Target, the DUF5659 domain-containing protein from Bacteroidota: MKKFELVIGSPTDYEELVVYIRLDDINICLIQKEEGINRIKIEFFNEKEITLYLEEFLDVLSKAKNELLK
Starting nanobody, numbered sequentially from its first residue, as is the target: QVQLQESGGGLVQAGGSLTLSCAVSGLIQSLLALGWFRQAPGKEREFVAAIRMLRGRTYYTDSVKGRFTISRDNAKNTVFLQMNSLKPEDTAVYYCAANRGFFRRGDFREEVFNYWGQGTQVTVSS

A model of the two together, with the target as the first chain:
Amino acid sequence: MKKFELVIGSPTDYEELVVYIRLDDINICLIQKEEGINRIKIEFFNEKEITLYLEEFLDVLSKAKNELLK
Amino acid sequence: QVQLQESGGGLVQAGGSLTLSCAVSGLIQSLLALGWFRQAPGKEREFVAAIRMLRGRTYYTDSVKGRFTISRDNAKNTVFLQMNSLKPEDTAVYYCAANRGFFRRGDFREEVFNYWGQGTQVTVSS
Repeated sequence: MKKFELVIGSPTDYEELVVYIRLDDINICLIQKEEGINRIKIEFFNEKEITLYLEEFLDVLSKAKNELLK
Repeated sequence: QVQLQESGGGLVQAGGSLTLSCAVSGLIQSLLALGWFRQAPGKEREFVAAIRMLRGRTYYTDSVKGRFTISRDNAKNTVFLQMNSLKPEDTAVYYCAANRGFFRRGDFREEVFNYWGQGTQVTVSS
């Protein structure tokens, strides 16, 4: 089974911390709250076509959002 | 899991131009940034330029701003360093480097780059 990983980061391009979502060491996206907690955005790494199981991705997004808002 | 191979180095007269290329292979999707460092004889390796994988934002050390341009061809997994208005002090071995992990906010120090090429020599004659 592939394994999602959440990584907290602080890249220079962002004022606040972001949460990276990785799958088997591949960067899928990050989530960020640069425009506030009511306008959380997902930014995808456009390196390759990706295919994800819907329920697994929904679960990891929920966990990433919780991590972002701590 | 990532391999970097530089090309395009050589001898050039002051005021001239060169384009360096870096072929990136392996698990490219694990990378957060790609960049160039250089090492002149008897000096420590220093940051030259970097490009973020997300958003494509570029960064340059002050001594090359306005003269060097880093760019990326996503289709060919290649990073370029266009070097214009070359000076003798740009003489160095140029290294392609890649960062795959969170380490510390917002810097391009050598220790935050995980993968390195073998280097390509650039010599700028007066």

The structures and binding effects reported here were all computed, and none was measured.

### Met53Leu

Here Met53Leu lowered predicted binding, so the starting design remained the reference. Met53, in CDR2, had only grazed the target's Glu47, and the model did not settle on a reliable placement for Leu53. Both side chains are nonpolar and similar in size, and such slight contact does not explain the drop.

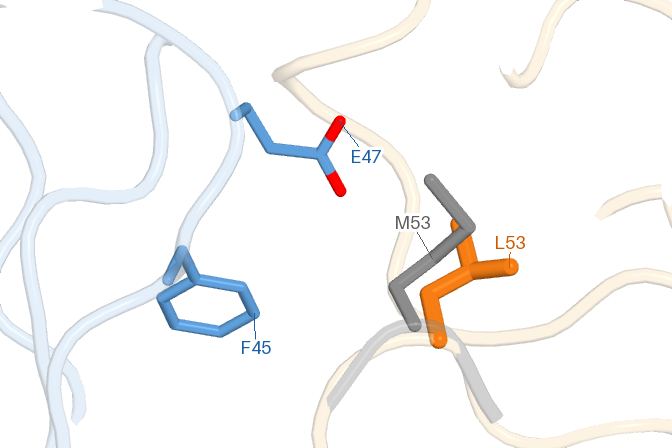
Met53Leu near the target's Phe45 and Glu47, with the old side chain in gray, the new one in orange and the target's residues in blue. The close-ups each come from a single predicted structure, whose polar contacts are dashed; some don't hold up in repeat predictions, and the text doesn't count them.

### Tyr59Glu

Taken on its own, Tyr59Glu appeared to disfavor binding in the model, and the reference was kept. Tyr59, in CDR2, had rested against the target's Thr12 and hydrogen-bonded to its Asp13. No dependable contacts could be assigned to Glu59. The likely problem was charge: the swap set an acid beside Asp13, which is itself acidic, and gave up the aromatic ring.

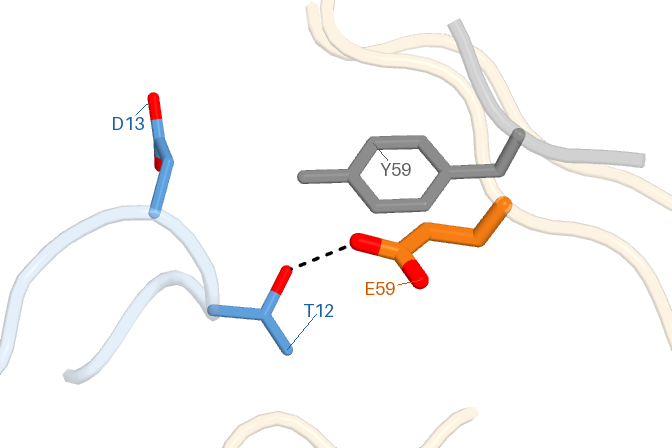
Tyr59Glu beside the target's Thr12 and Asp13.

### Arg52Gly

Once Arg52Gly was made, the binder was predicted to grip the target more loosely than the reference, which stood unchanged. Arg52, in CDR2, had lain against the target's Pro11. Glycine has no side chain with which to replace that contact, and this probably accounts for the loss, although the new local arrangement was itself uncertain.

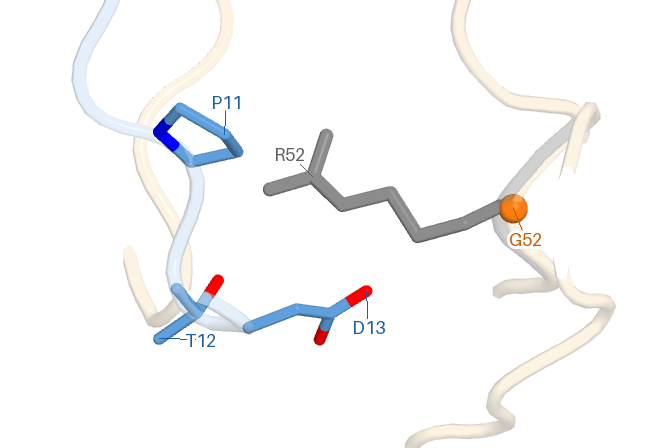
Arg52Gly, laid onto the earlier design's pose, near the target's Pro11, Thr12 and Asp13.

### Arg100Phe

Per the model, binding after Arg100Phe moved downward relative to the reference, and the swap was not carried forward. Arg100, in CDR3, hydrogen-bonded through its backbone to the target's Arg22, while its side chain sat near that residue's like charge. Phenylalanine removed the like charge, yet the prediction worsened. Repulsion was therefore probably not the main concern here, and the contacts, unresolved for Phe100, do not show what was.

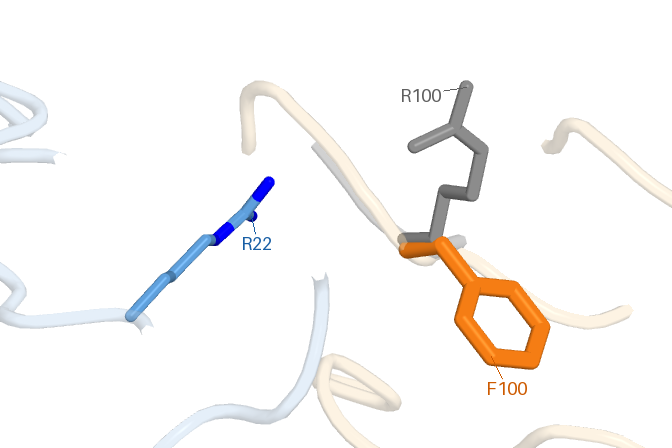
Arg100Phe, laid onto the earlier design's pose, near the target's Arg22.

### Arg52Asn + Leu54Tyr

Here Arg52Asn + Leu54Tyr lowered predicted binding, and the reference stayed in place. Both residues lie in CDR2. Arg52 had covered the target's Pro11, and Leu54 had nestled among its Leu30, Glu43 and Phe45. Neither replacement was placed reliably. Tyrosine is bulkier and more polar than leucine, which may suit that largely greasy site poorly, but the two effects cannot be separated.

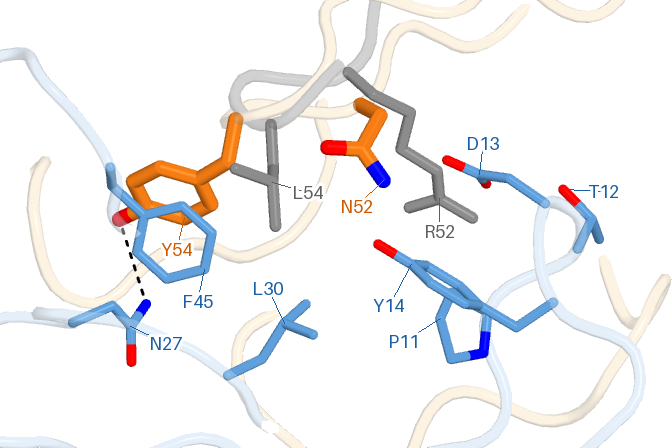
Arg52Asn + Leu54Tyr among target residues including Pro11, Asp13, Leu30 and Phe45.

### Arg104Asp

Taken on its own, Arg104Asp appeared to favor binding in the model, and the candidate became the new reference. Arg104, in CDR3, had made only marginal contact with the target's Ser10; Asp104 was scarcely closer, skirting Ser10 and Pro11. Contacts this faint do not explain the gain. One possibility is that the swap relieved crowding of positive charge beside the binder's own Arg105.

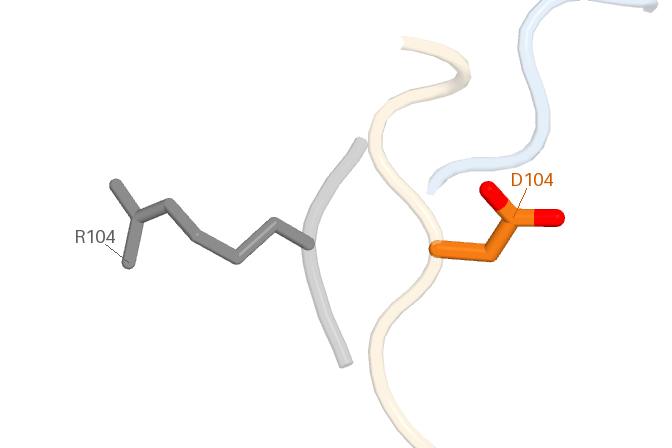
Arg104Asp in CDR3, where no target residue is close enough to be drawn.

### Ser30Lys + Leu31Phe

Once Ser30Lys + Leu31Phe was made, the binder was predicted to grip the target far more loosely than the reference, which was retained. In CDR1, Ser30 had sat at the margin of the target's Arg22, Asp25 and Asn27, while Leu31 had hydrogen-bonded to Asn27 through its backbone. The new side chains had no trustworthy placement. Both are larger than those they replaced and may have crowded this stretch, though the pair cannot be untangled.

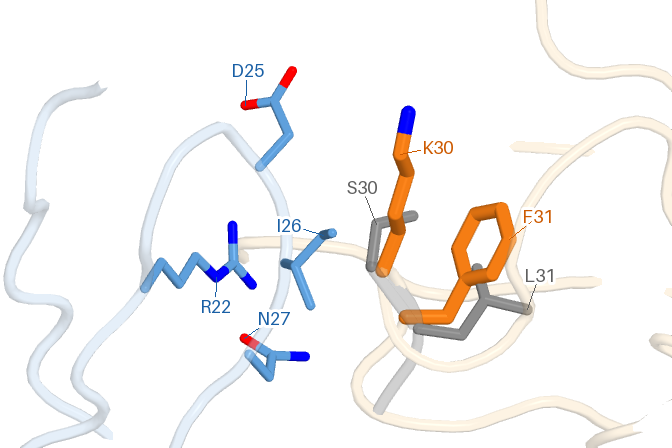
Ser30Lys + Leu31Phe near the target's Arg22, Asp25, Ile26 and Asn27.

### Ser30Gly + Met53Leu

Per the model, binding after Ser30Gly + Met53Leu moved upward relative to the reference, and both swaps were carried forward. Gly30 hydrogen-bonded through its backbone to the target's Asn27, whereas Leu53 lacked the contact that Met53 had made with Phe45. Nearby, Gln29 and Leu31 lost their backbone bonds to Asn27, while Arg100 gained one and Arg52 reached Asp13. The small glycine may have let CDR1 settle differently, but this candidate alone does not divide the credit.

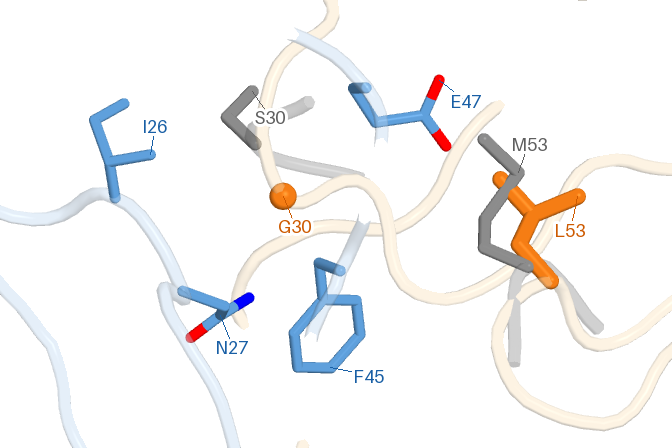
Ser30Gly + Met53Leu, with the old binder laid onto the new pose, near the target's Ile26, Asn27, Phe45 and Glu47.

### Asp107Glu

Here Asp107Glu raised predicted binding, and the candidate became the reference. Asp107, in CDR3, had only skimmed the target's Thr12. Glu107 lay against Thr12 and hydrogen-bonded to both its side chain and its backbone. Glutamate carries the same charge on a longer side chain, so added reach is the probable reason, even with the target's acidic Asp13 close by.

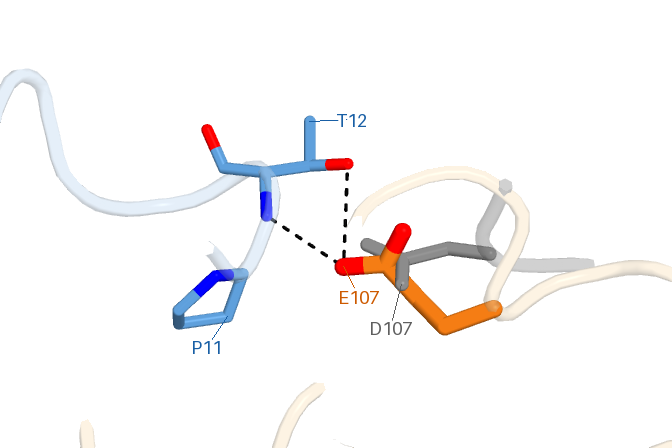
Asp107Glu near the target's Pro11 and Thr12.

### Gly30Ser

Taken on its own, Gly30Ser appeared to disfavor binding strongly in the model, so glycine was kept. This swap restored the starting residue. Ser30 kept the backbone bond to the target's Asn27 and touched Asp25, and Gln29 and Leu31 regained their own bonds to Asn27. Against that, Arg52 lost its contact with Asp13, and Arg100 lost Ile26 and its bond to Asn27. The extra side chain probably favored a less suitable arrangement, since the number of hydrogen bonds does not explain the result.

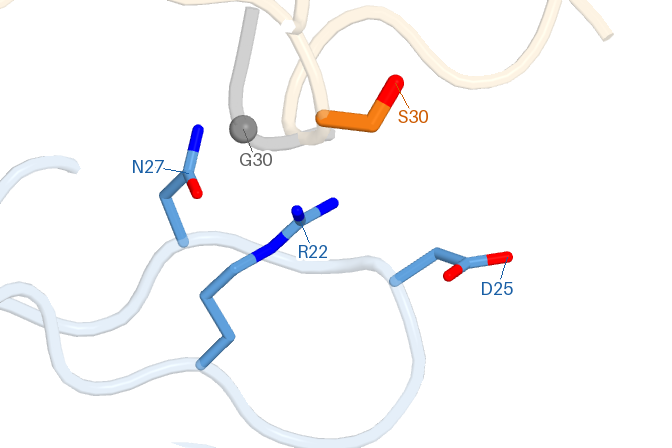
Gly30Ser, with the old binder laid onto the new pose, near the target's Arg22, Asp25 and Asn27.

### Arg55Met

Once Arg55Met was made, the binder was predicted to grip the target far more loosely than the reference, which was left as it was. Arg55, in CDR2, had formed a salt bridge with the target's Glu43, hydrogen bonds to Tyr14 and to the backbone of Asp13, and a broad contact with Tyr14. Methionine is uncharged and cannot form the salt bridge, which is the likeliest cause. Its own position was not resolved.

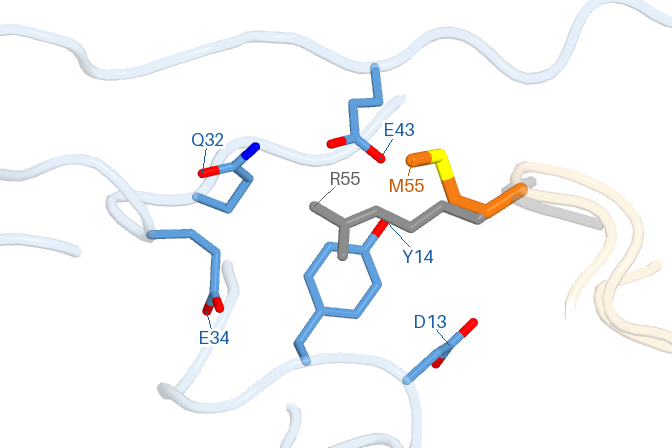
Arg55Met, laid onto the earlier design's pose, near target residues including Asp13, Tyr14 and Glu43.

### Arg105Thr

Per the model, binding after Arg105Thr moved sharply downward relative to the reference, and arginine was retained. Arg105, in CDR3, had paired backbone to backbone with the target's Ser10, while its side chain bonded to the backbone of Ser10, Pro11 and Tyr14 and covered Thr12. Threonine is much shorter and uncharged, so it probably could not span the same stretch, though its contacts remained unclear.

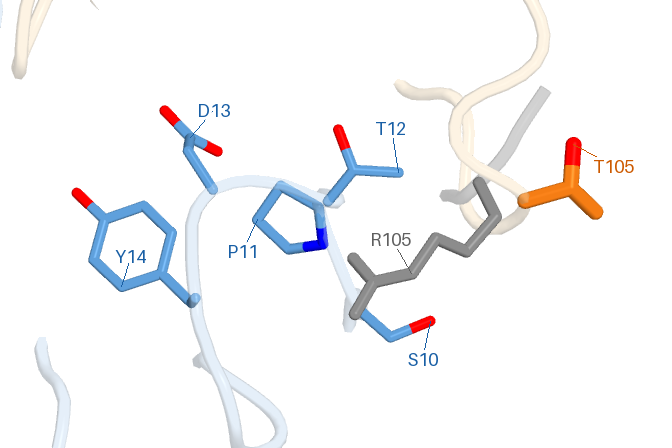
Arg105Thr along the target's Ser10, Pro11, Thr12, Asp13 and Tyr14.

### Phe103Leu

Here Phe103Leu lowered predicted binding by a wide margin, and the reference was unaltered. Phe103, in CDR3, had lain across the target's Val7, Tyr20 and Arg22 and paired through its backbone with Ser10. Leucine is also nonpolar but is smaller and lacks the aromatic ring, so it probably covered this patch less well. No reliable pose was available to confirm that.

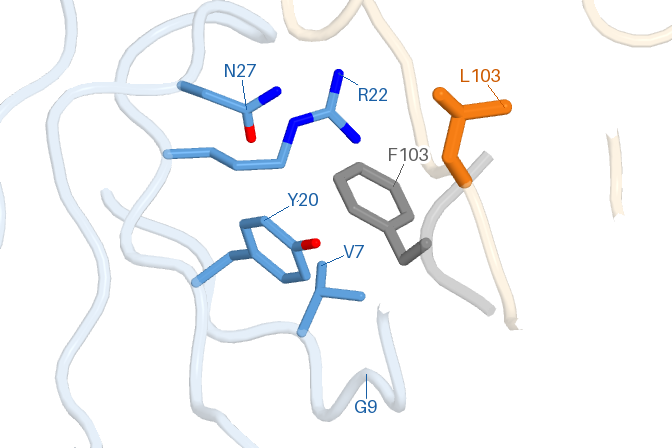
Phe103Leu near the target's Val7, Gly9, Tyr20, Arg22 and Asn27.

### Arg57Lys + Gly101Asn

Taken together, Arg57Lys + Gly101Asn appeared to favor binding in the model, and the candidate became the reference. In CDR2, Arg57 had only brushed the target's Asp13, whereas Lys57 rested against it with the positive charge preserved. In CDR3, Gly101 had made no lasting contact, and Asn101 hydrogen-bonded to Arg22. Either change could plausibly have helped, but no candidate tested them apart.

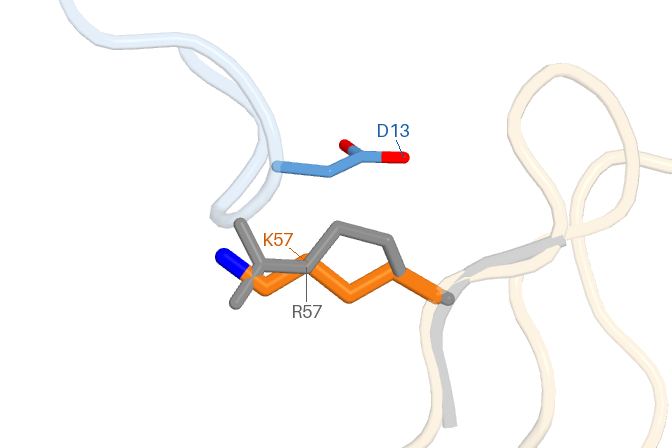
Arg57Lys near the target's Asp13.

### Phe102Ile

Once Phe102Ile was made, the binder was predicted to grip the target far more loosely than the reference, which was kept. Phe102, in CDR3, had no lasting contact in the reference, while Ile102 touched the target's Val7 and Tyr20. Around it, however, Leu32 and Arg52 lost their contacts with Tyr20, and Asn101 lost its bond to Arg22. The new contact probably came at its neighbors' expense.

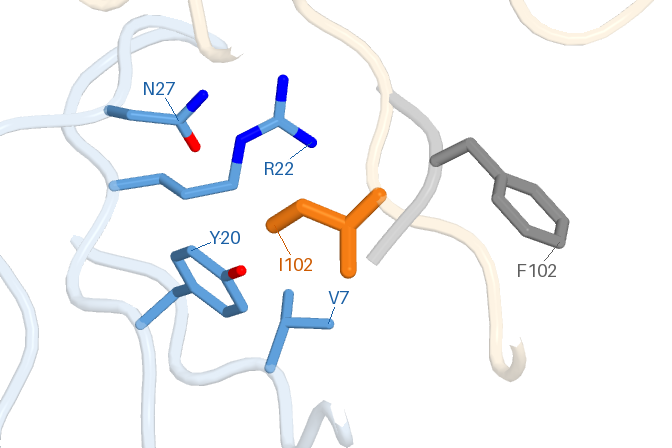
Phe102Ile near the target's Val7, Tyr20, Arg22 and Asn27.

### Phe103Pro + Glu107Asp

Per the model, binding after Phe103Pro + Glu107Asp moved downward relative to the reference, and neither swap was adopted. Pro103 kept the backbone pairing with the target's Ser10 and some contact with Val7 and Tyr20, but lost Arg22 and Asn27. Asp107 lost every steady contact with Thr12. A smaller, non-aromatic residue and a shorter acid may both have contributed, in proportions that cannot be assigned.

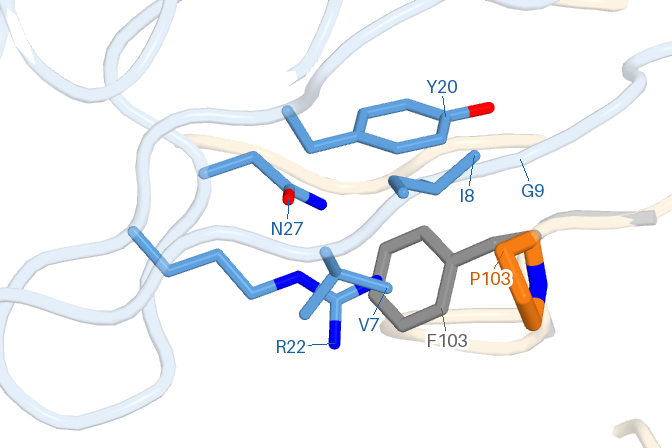
Phe103Pro near target residues including Val7, Tyr20, Arg22 and Asn27.

### The overall best

The candidate made by Arg57Lys + Gly101Asn remained the best overall, and its predicted binding was far stronger than the starting design's. It carried Gly30, Leu53, Lys57, Asn101, Asp104 and Glu107, in an interface modelled with moderate confidence.

Final design: QVQLQESGGGLVQAGGSLTLSCAVSGLIQGLLALGWFRQAPGKEREFVAAIRLLRGKTYYTDSVKGRFTISRDNAKNTVFLQMNSLKPEDTAVYYCAANRNFFDRGEFREEVFNYWGQGTQVTVSS

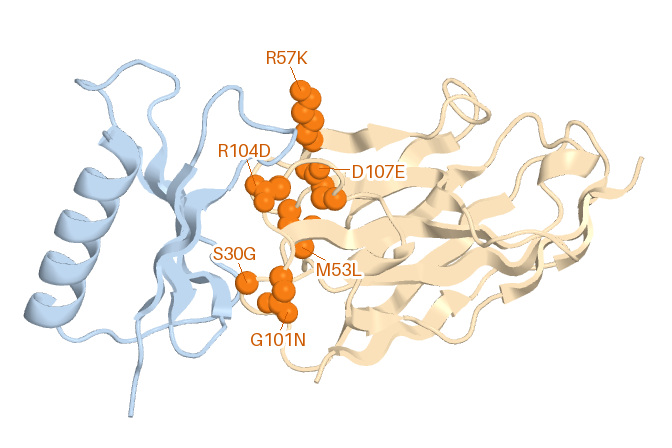
The whole final complex, with the target in pale blue, the binder in pale orange and the side chains that differ from the start as orange spheres.

### What this target wants from a binder

The predictions favored basic side chains facing the target's acidic residues. Arg55, opposite Glu43 and Tyr14, was the clearest case. Arg52 was also better kept, and position 57 accepted lysine, though only alongside Asn101. Arg105 appeared to need its length and its polar reach along target residues 10 to 14.

Greasy contacts mattered as well. Phe103 suited the patch around Val7 and Tyr20 better than leucine did, and probably better than proline. Phe102 was preferred to isoleucine despite lacking a steady contact of its own, and Leu54 fitted beside Leu30 and Phe45, where tyrosine was tried only together with another swap. Tyr59 served well near Thr12 and Asp13, where glutamate did not.

Position 30 favored glycine, while Leu53 remained ambiguous: it was unfavorable alone at the start, yet present in the best design. Glu107 reached Thr12 where aspartate fell short. Asp104 was favored and Arg100 was better left alone, both for reasons the contacts do not settle.

The predictions therefore advise against bulk at position 30, an acid at position 59, and shortened or uncharged replacements for Arg55 and Arg105.